# Minibinder variants against a Pedobacter HPt domain-containing protein

A protein surface that mixes hydrophobic and charged side chains poses two problems at once: a binder has to cover the nonpolar parts while leaving each nearby charge either solvated or paired. The largely helical site on this target, an HPt domain-containing protein from Pedobacter, is such a surface.

Target sequence: MKEQPEFKLINLSYMQEISLGDLEYEKKVTTLFIEIIPENLVDLETYFELKSFENLKKTLHHMQSSISIMGLDDKLSKYMDFEAYENANEKEIKEKMDFITTICIQAIAEAKDYLKNLG

Starting minibinder, 70 residues: SREELEELLERLIERLIEVIENMLDDIAKKIETTKDPKQAAKKVRIMIIIYEYKVIDGIDNIRDTIEALQ

A model of the two together, with the target as the first chain:
């Protein structure tokens, strides 16, 4: 009975609870996620290249809201911990950022599929 | 070049204005179309949180460009 089309990464339960069937709201929130996350990923790469830890941390902090709204906390919350970045070397930071990027690219693909289904 | 930075600044300002206008339109629409005031507030809060990132990012980009121009 609960065999719904489920995504591997995104969890839409929170947004759908707030939406209460408002499809226009669901489309808008999902569209904003698809637009914003790639910008966050570019900013993360830019700040890593510049060795700007403070700005990298700010970018991670801003991403948390979008991550949470789309239910990605279980996959990404420990990678959003900026204090772990303060003690990490560049290789460790790059590995964390690469994982974030991989998950987010897949989540965007799922969000795009969801957007198509909302029609 | 300075000319390239000045053109970028103009585009960033126009983009920020567009972001803010879109945010206000979305908020007004949710207020107008959601009958339960508590539910309207919840939807608006989420939209503000999401848009806030775009606004802050736009302001930061403008600030960075102004600093590059001296």
């Amino acid at each position: 009975m609960k065999e719904q089309p489920e995504f591997k990464l995104i969890n839409l339960s929170y947004m759908q609870e707030i939406s209460l069937g408002d499809l226009e709201y669901e489309k808008k929130v999902t569209t904003l996620f698809i637009e914003i996350i790639p910008e966050n990923l570019v900013d993360l790469e830019t700040y890593f290249e510049l060795k700007s830890f403070e700005n990298l941390k700010k970018t991670l902090h801003h991403m948390q809201s979008s991550i949470s709204i789309m239910g990605l906390d279980d996959k990404l919350s420990k990678y959003m911990d900026f204090e772990a970045y303060e003690n990490a070397n560049e290789k460790e930071i790059k590995e964390k950022m690469d994982f974030i990027t991989t998950i987010c690219i897949q989540a965007i693909a799922e969000a795009k599929d969801y957007l198509k289904n909302l029609g | 070049s300075r000319e390239e930075l000045e053109e970028l600044l103009e585009r960033l300002i126009e983009r920020l204005i567009e972001v803010i206008e879109n945010m206000l339109d979305d908020i007004a629409k949710k207020i107008e179309t959601t009958k339960d005031p508590k539910q309207a507030a919840k939807k608006v809060r989420i939209m503000i949180i999401i848009y806030e990132y775009k606004v802050i990012d736009g302001i930061d980009n403008i600030r960075d460009t102004i600093e590059a121009l001296q």

All structures and binding effects described here were computed, and none was measured. Each variant was made from the best design so far and compared with it.

## Helix 2 of the binder

The first variant combined Q39->M and K43->L in the binder's second helix and was predicted to bind worse than the starting design. Both changes replaced polar side chains with hydrophobic ones. Neither the start nor the variant could be placed reliably on the target, so no contacts explained the loss.

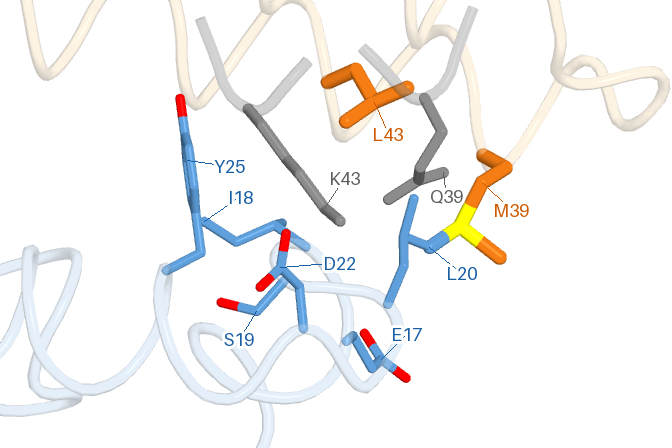
Q39->M and K43->L near target I18, L20, D22 and Y25, with old side chains in gray, new ones in orange and target residues in blue. These views use one predicted model apiece and draw its polar contacts as dashes; the text follows the consensus of the predictions, so the two can differ.

I50->V with K54->W was inferior by the score. The pair shortened a hydrophobic side chain and exchanged a flexible cation for a bulky aromatic ring. The binding mode remained uncertain, and the two effects could not be separated.

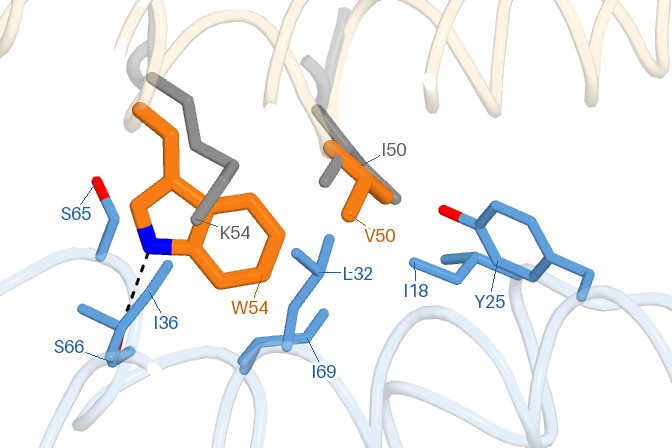
I50->V and K54->W near target Y25, L32, I36 and I69, with the old binder laid onto the new pose.

A variant carrying K42->W and Y53->T was expected to be a weaker binder. It added a ring at one point on helix 2 and removed one three turns later, again without settling into a dependable position.

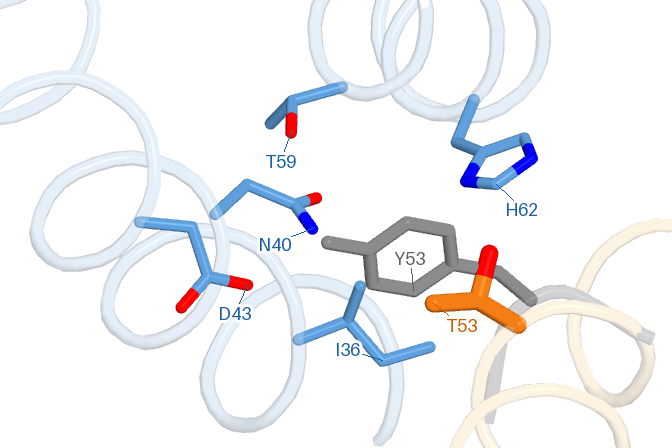
Y53->T with target I36, N40, D43, T59 and H62.

On its own, M47->D was predicted to bind worse. Aspartate is costly to bury and suits a helix less well than methionine. Either property could have mattered, but there was no trustworthy complex in which to check.

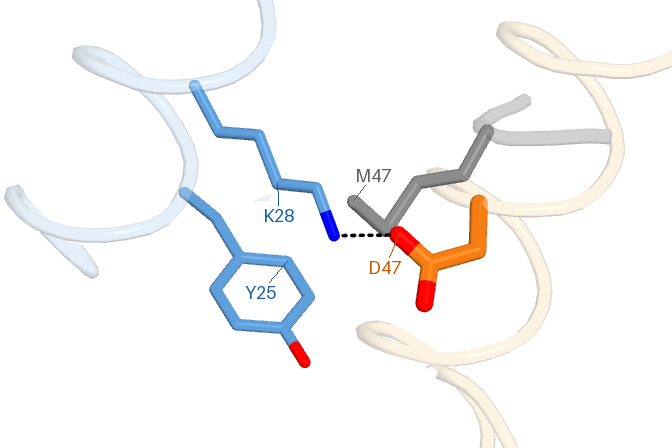
M47->D beside target Y25 and K28.

K43->F was inferior by the score. Both variants that made this binder lysine hydrophobic had now lost ground, suggesting that its charge or flexibility was useful, although its partners remained undefined.

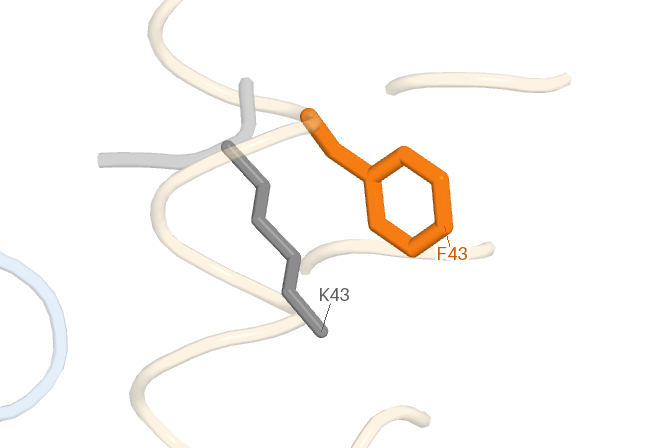
K43->F, with the old binder laid onto the new pose and no target residue near enough to draw.

I50->T left predicted binding about the same. Threonine kept the branched shape of isoleucine in a smaller, more polar form. With the binder's placement unresolved, this tolerance said little about the position.

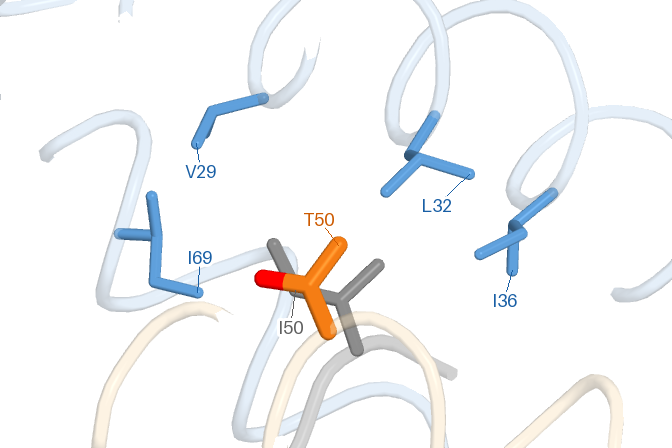
I50->T among target V29, L32, I36 and I69.

Q39->T also came out about level by the score. One neutral polar side chain replaced another, and the model still offered no clear docking arrangement.

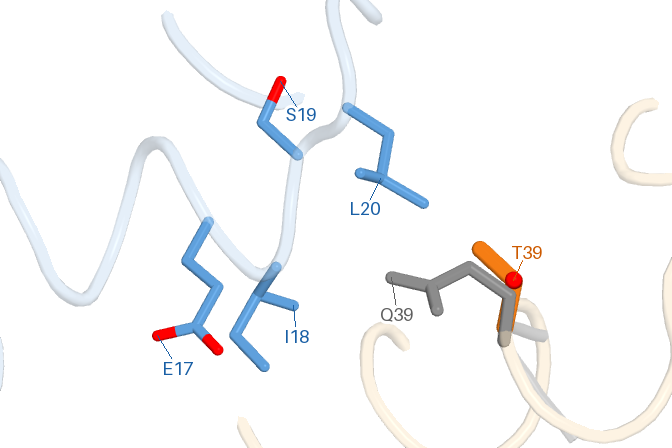
Q39->T near target E17, I18, S19 and L20.

With K54->Y, the design was expected to be a weaker binder. As in the earlier tryptophan variant, a ring replaced a positive charge, but here the change stood alone. The lost charge was a plausible cause, though there were no reliable contacts to confirm it. The starting sequence remained the best design so far.

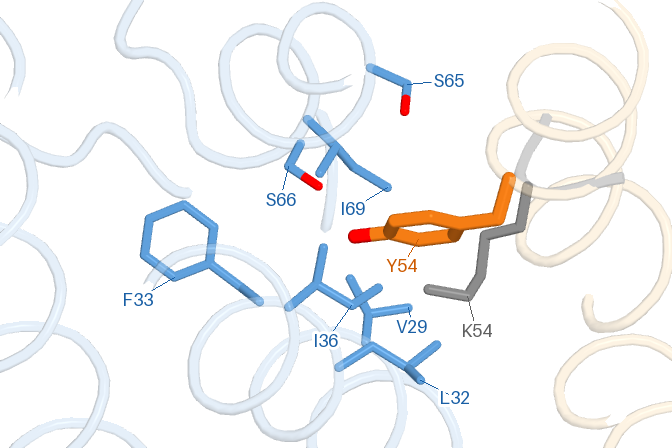
K54->Y near target V29, L32, F33 and I36, with the old binder superposed on the new pose.

## Helix 1 of the binder

K30->I, in the binder's first helix, was predicted to bind far better. The complex now had a well-defined arrangement, in which binder I30 rested against target Y25. Isoleucine can cover an aromatic ring without drawing a charged group out of water, which may be why it suited this spot better than lysine. This variant became the best design so far, and I30 was carried forward.

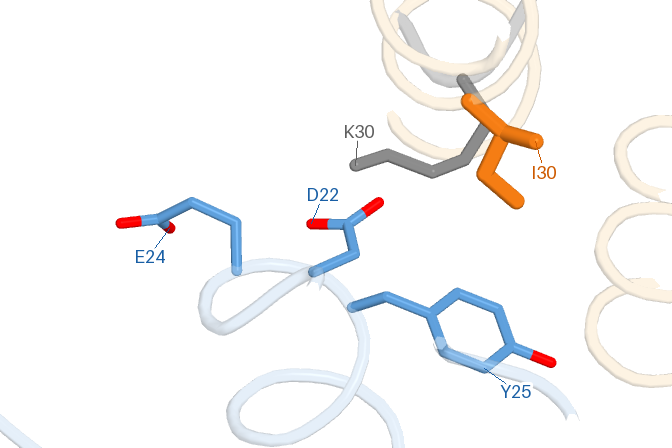
K30->I beside target D22, E24 and Y25.

## The hydrophobic patch and its edge at target E17

I50->Q made little difference to predicted binding. Binder I50 had lain against target V29 and L32. Glutamine kept both contacts, reached target I69 and formed a hydrogen bond to the backbone of V29. The cost of moving an amide into nonpolar surroundings may have offset these additions, and the change was not kept.

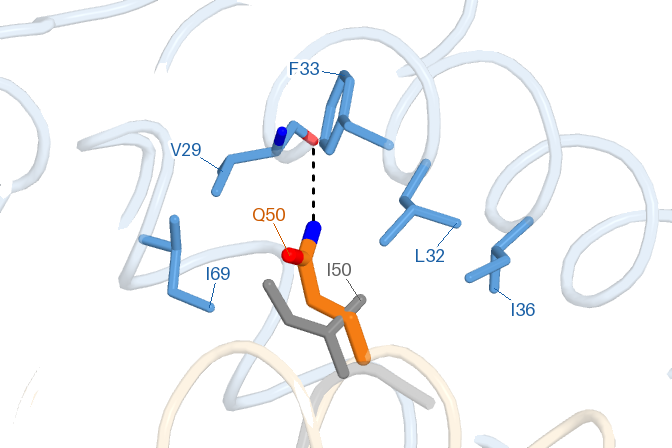
I50->Q among target V29, L32, F33, I36 and I69.

Together, K42->R and I50->L were superior by the score. Binder K42 had touched target I18, and arginine preserved that contact while adding a salt bridge to target E17. Leucine at binder position 50 still met target V29 and L32 but extended to I36 and I69, and the neighboring binder I49 came to rest on target S65 and I69.

The new charge pair and the broader hydrophobic coverage were both reasonable sources of the gain, but neither change was tested alone. Both joined I30 in the best design so far.

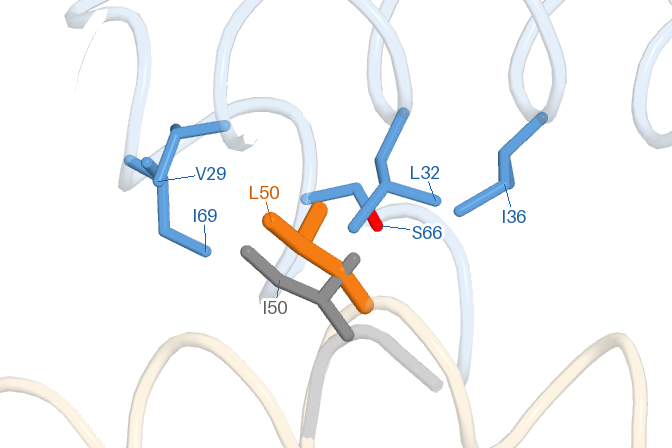
I50->L among target V29, L32, I36, S66 and I69.

The combination of I30->E and R42->Y was predicted to bind worse. Binder E30 still touched target Y25 but put a negative charge near target D22. Binder Y42 kept the contact with target I18 and gave up the salt bridge to E17. Elsewhere, binder K43 lost its packing against target I18 and S19.

New contacts, including a salt bridge from binder D60 to target K58, did not make up the difference. Poorer charge matching at either changed position could have been responsible.

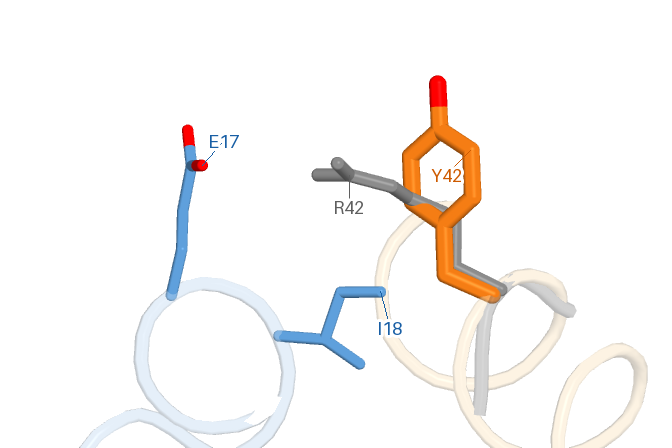
R42->Y beside target E17 and I18.

## The binder's N-terminus

S1->G was essentially neutral by the score. Neither serine nor glycine made a persistent contact with the target from this terminal loop, consistent with a position outside the interface. Serine was retained.

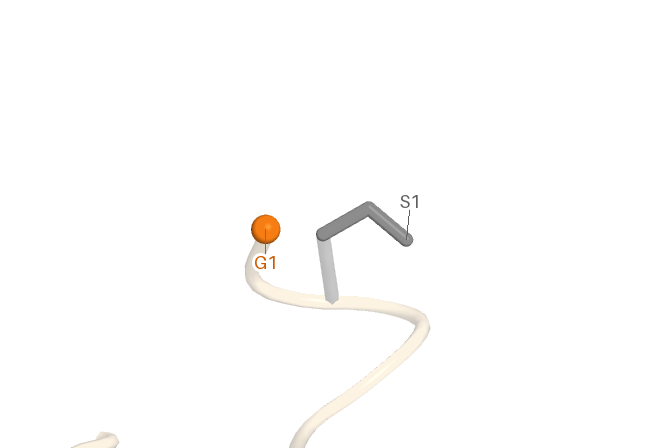
S1->G, with no target residue close enough to be shown.

## Around target D22, Y25 and K28

Pairing K43->A with E52->L gave a design expected to be a far weaker binder. Binder K43 had stretched across target I18, S19 and Y25 and formed a salt bridge with D22, using both its hydrocarbon chain and its charged tip. Alanine retained only the contact with Y25 and the backbone hydrogen bond to it. Binder I49 and L50 also lost touch with target I69, although L50 picked up target S66.

Binder E52 had only grazed target H62, and leucine there made no lasting contact. Shortening K43 therefore seemed the likelier cause, in line with the earlier losses at that position, but this variant did not isolate it.

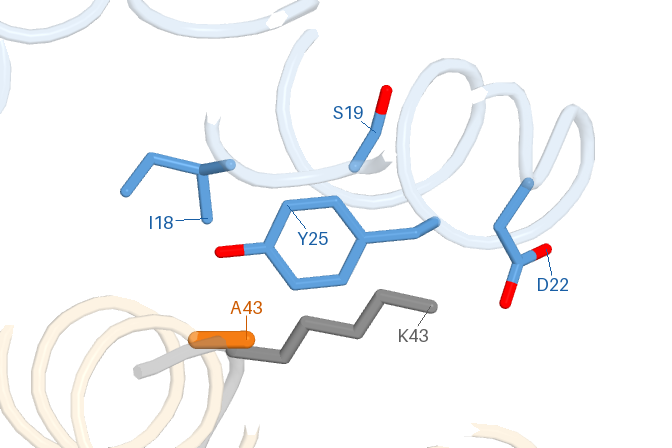
K43->A with target I18, S19, D22 and Y25.

D26->R with R42->I was far inferior by the score. On helix 1, binder D26 had formed a salt bridge with target K28, whereas arginine set a positive charge beside that lysine. Binder I42 still lay against target I18 but could not pair with E17. Binder I49 also came away from target S65 and I69, while binder Y51 gained a hydrogen bond to target K28.

Losing both salt bridges and introducing a repulsion probably accounted for the drop, though each change's share was unknown. The best design so far kept D26, R42 and K43.

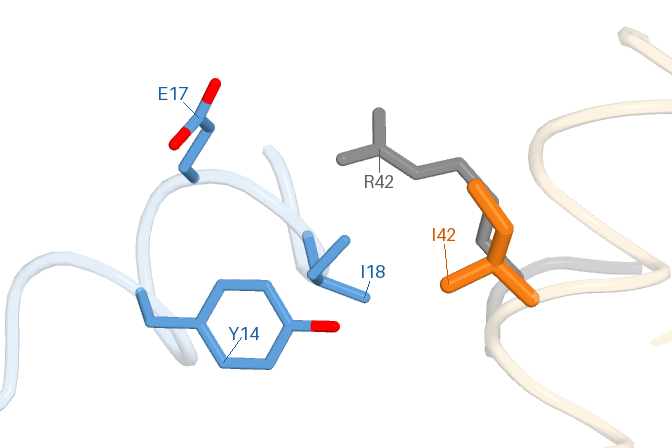
R42->I near target Y14, E17 and I18.

## Target H62 and the nearby acidic residues

Y53->S was predicted to bind about as well as the best design so far. The binder's tyrosine had leaned on target N40 and H62 and formed a hydrogen bond with D43. Serine instead touched target I36 and hydrogen-bonded to N40. Binder I56 moved against target H62, while binder L50 lost target I36. One set of contacts apparently substituted for another, and Y53 was kept.

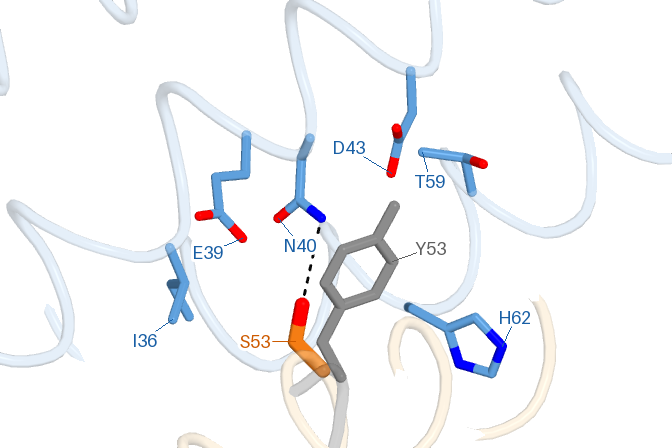
Y53->S with target I36, N40, D43 and H62.

Expected binding was little changed by I56->F. Binder I56 had only brushed target H62, and the larger phenylalanine found no stable partner. There seemed to be little to gain or lose at this margin, and isoleucine stayed.

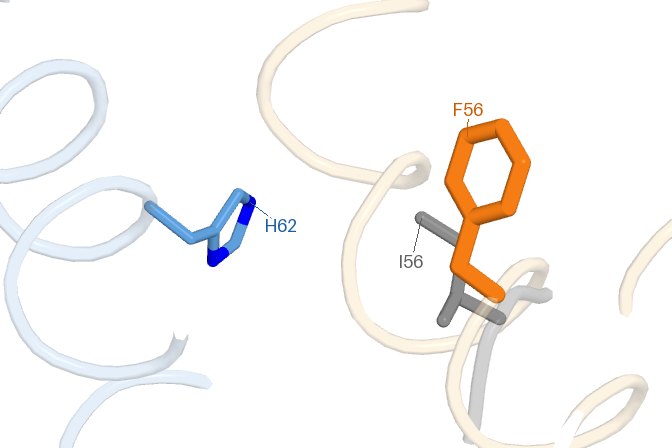
I56->F near target H62.

K54->R was expected to make a stronger binder. Lysine and arginine both formed salt bridges with target E35 and E39 and lay against I36. Nearby, binder Y53 gained a contact with target T59, and binder L50 lost its contact with I36.

Since position 54 kept the same partners, the contacts alone did not explain the gain. Arginine's broad guanidinium group may have engaged the two glutamates with better geometry, and a preference for positive charge would also fit the losses in the tyrosine and tryptophan variants. R54 was carried forward.

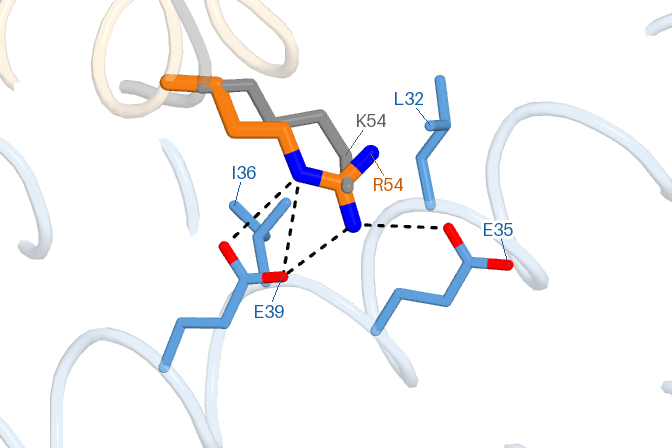
K54->R with target L32, E35, I36 and E39.

E52->I with D57->E was roughly equal by the score. Isoleucine gave up the faint contact between binder E52 and target H62. Binder D57 had sat near the like-charged target D43, and the longer glutamate was close to both target E39 and D43. The pair thus removed little and left the charge mismatch unresolved, and neither change was adopted.

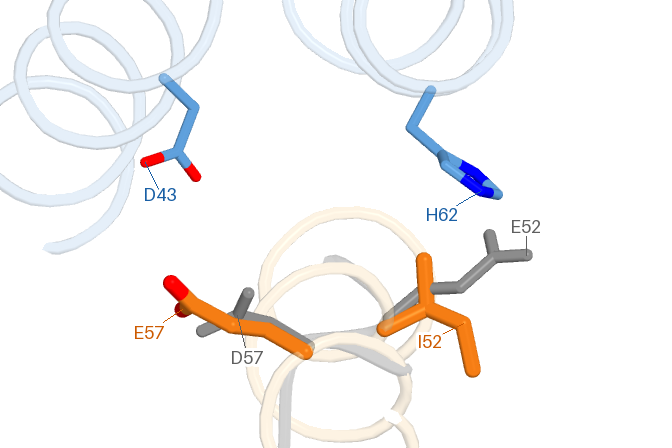
E52->I and D57->E near target D43 and H62.

## The whole interface

The best design overall carried K30->I, K42->R, I50->L and K54->R. It was predicted to bind far better than the start, and its interface was modelled with confidence.

Final sequence: SREELEELLERLIERLIEVIENMLDDIAKIIETTKDPKQAARKVRIMIILYEYRVIDGIDNIRDTIEALQ

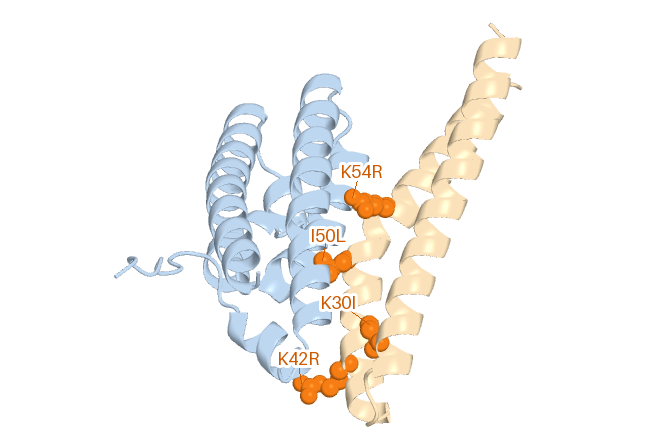
The final complex, with the target in pale blue, the binder in pale orange and side chains that differ from the start as orange spheres.

The predictions favored a hydrophobic center bordered by matched charges. The clearest single gain came from isoleucine at binder position 30, against target Y25. Along helix 2, binder I46, M47, I49, L50 and Y51 covered a surface that included target Y14, I18, Y25, V29, L32 and I69. Leucine at position 50 was favored only as part of a pair of changes, and that position also tolerated glutamine.

Around this center, the favored design placed long, positively charged side chains opposite the target's acids: binder R42 at target E17, K43 at D22, and R54 at E35 and E39, where arginine was predicted to do better than lysine. Binder D26 supplied the negative partner for target K28. Binder positions 1, 53 and 56 accepted the substitutions tried, as did 52 and 57 together, with little predicted effect.

The predictions argued against replacing the binder's cations at 42, 43 or 54 with aromatic or aliphatic side chains, putting a charge at 30 or an aspartate at 47, and facing target K28 with another positive residue. Several of these warnings rested on paired changes or uncertain structures, but together they favored nonpolar side chains over the target's nonpolar surface and opposite charges along its rim.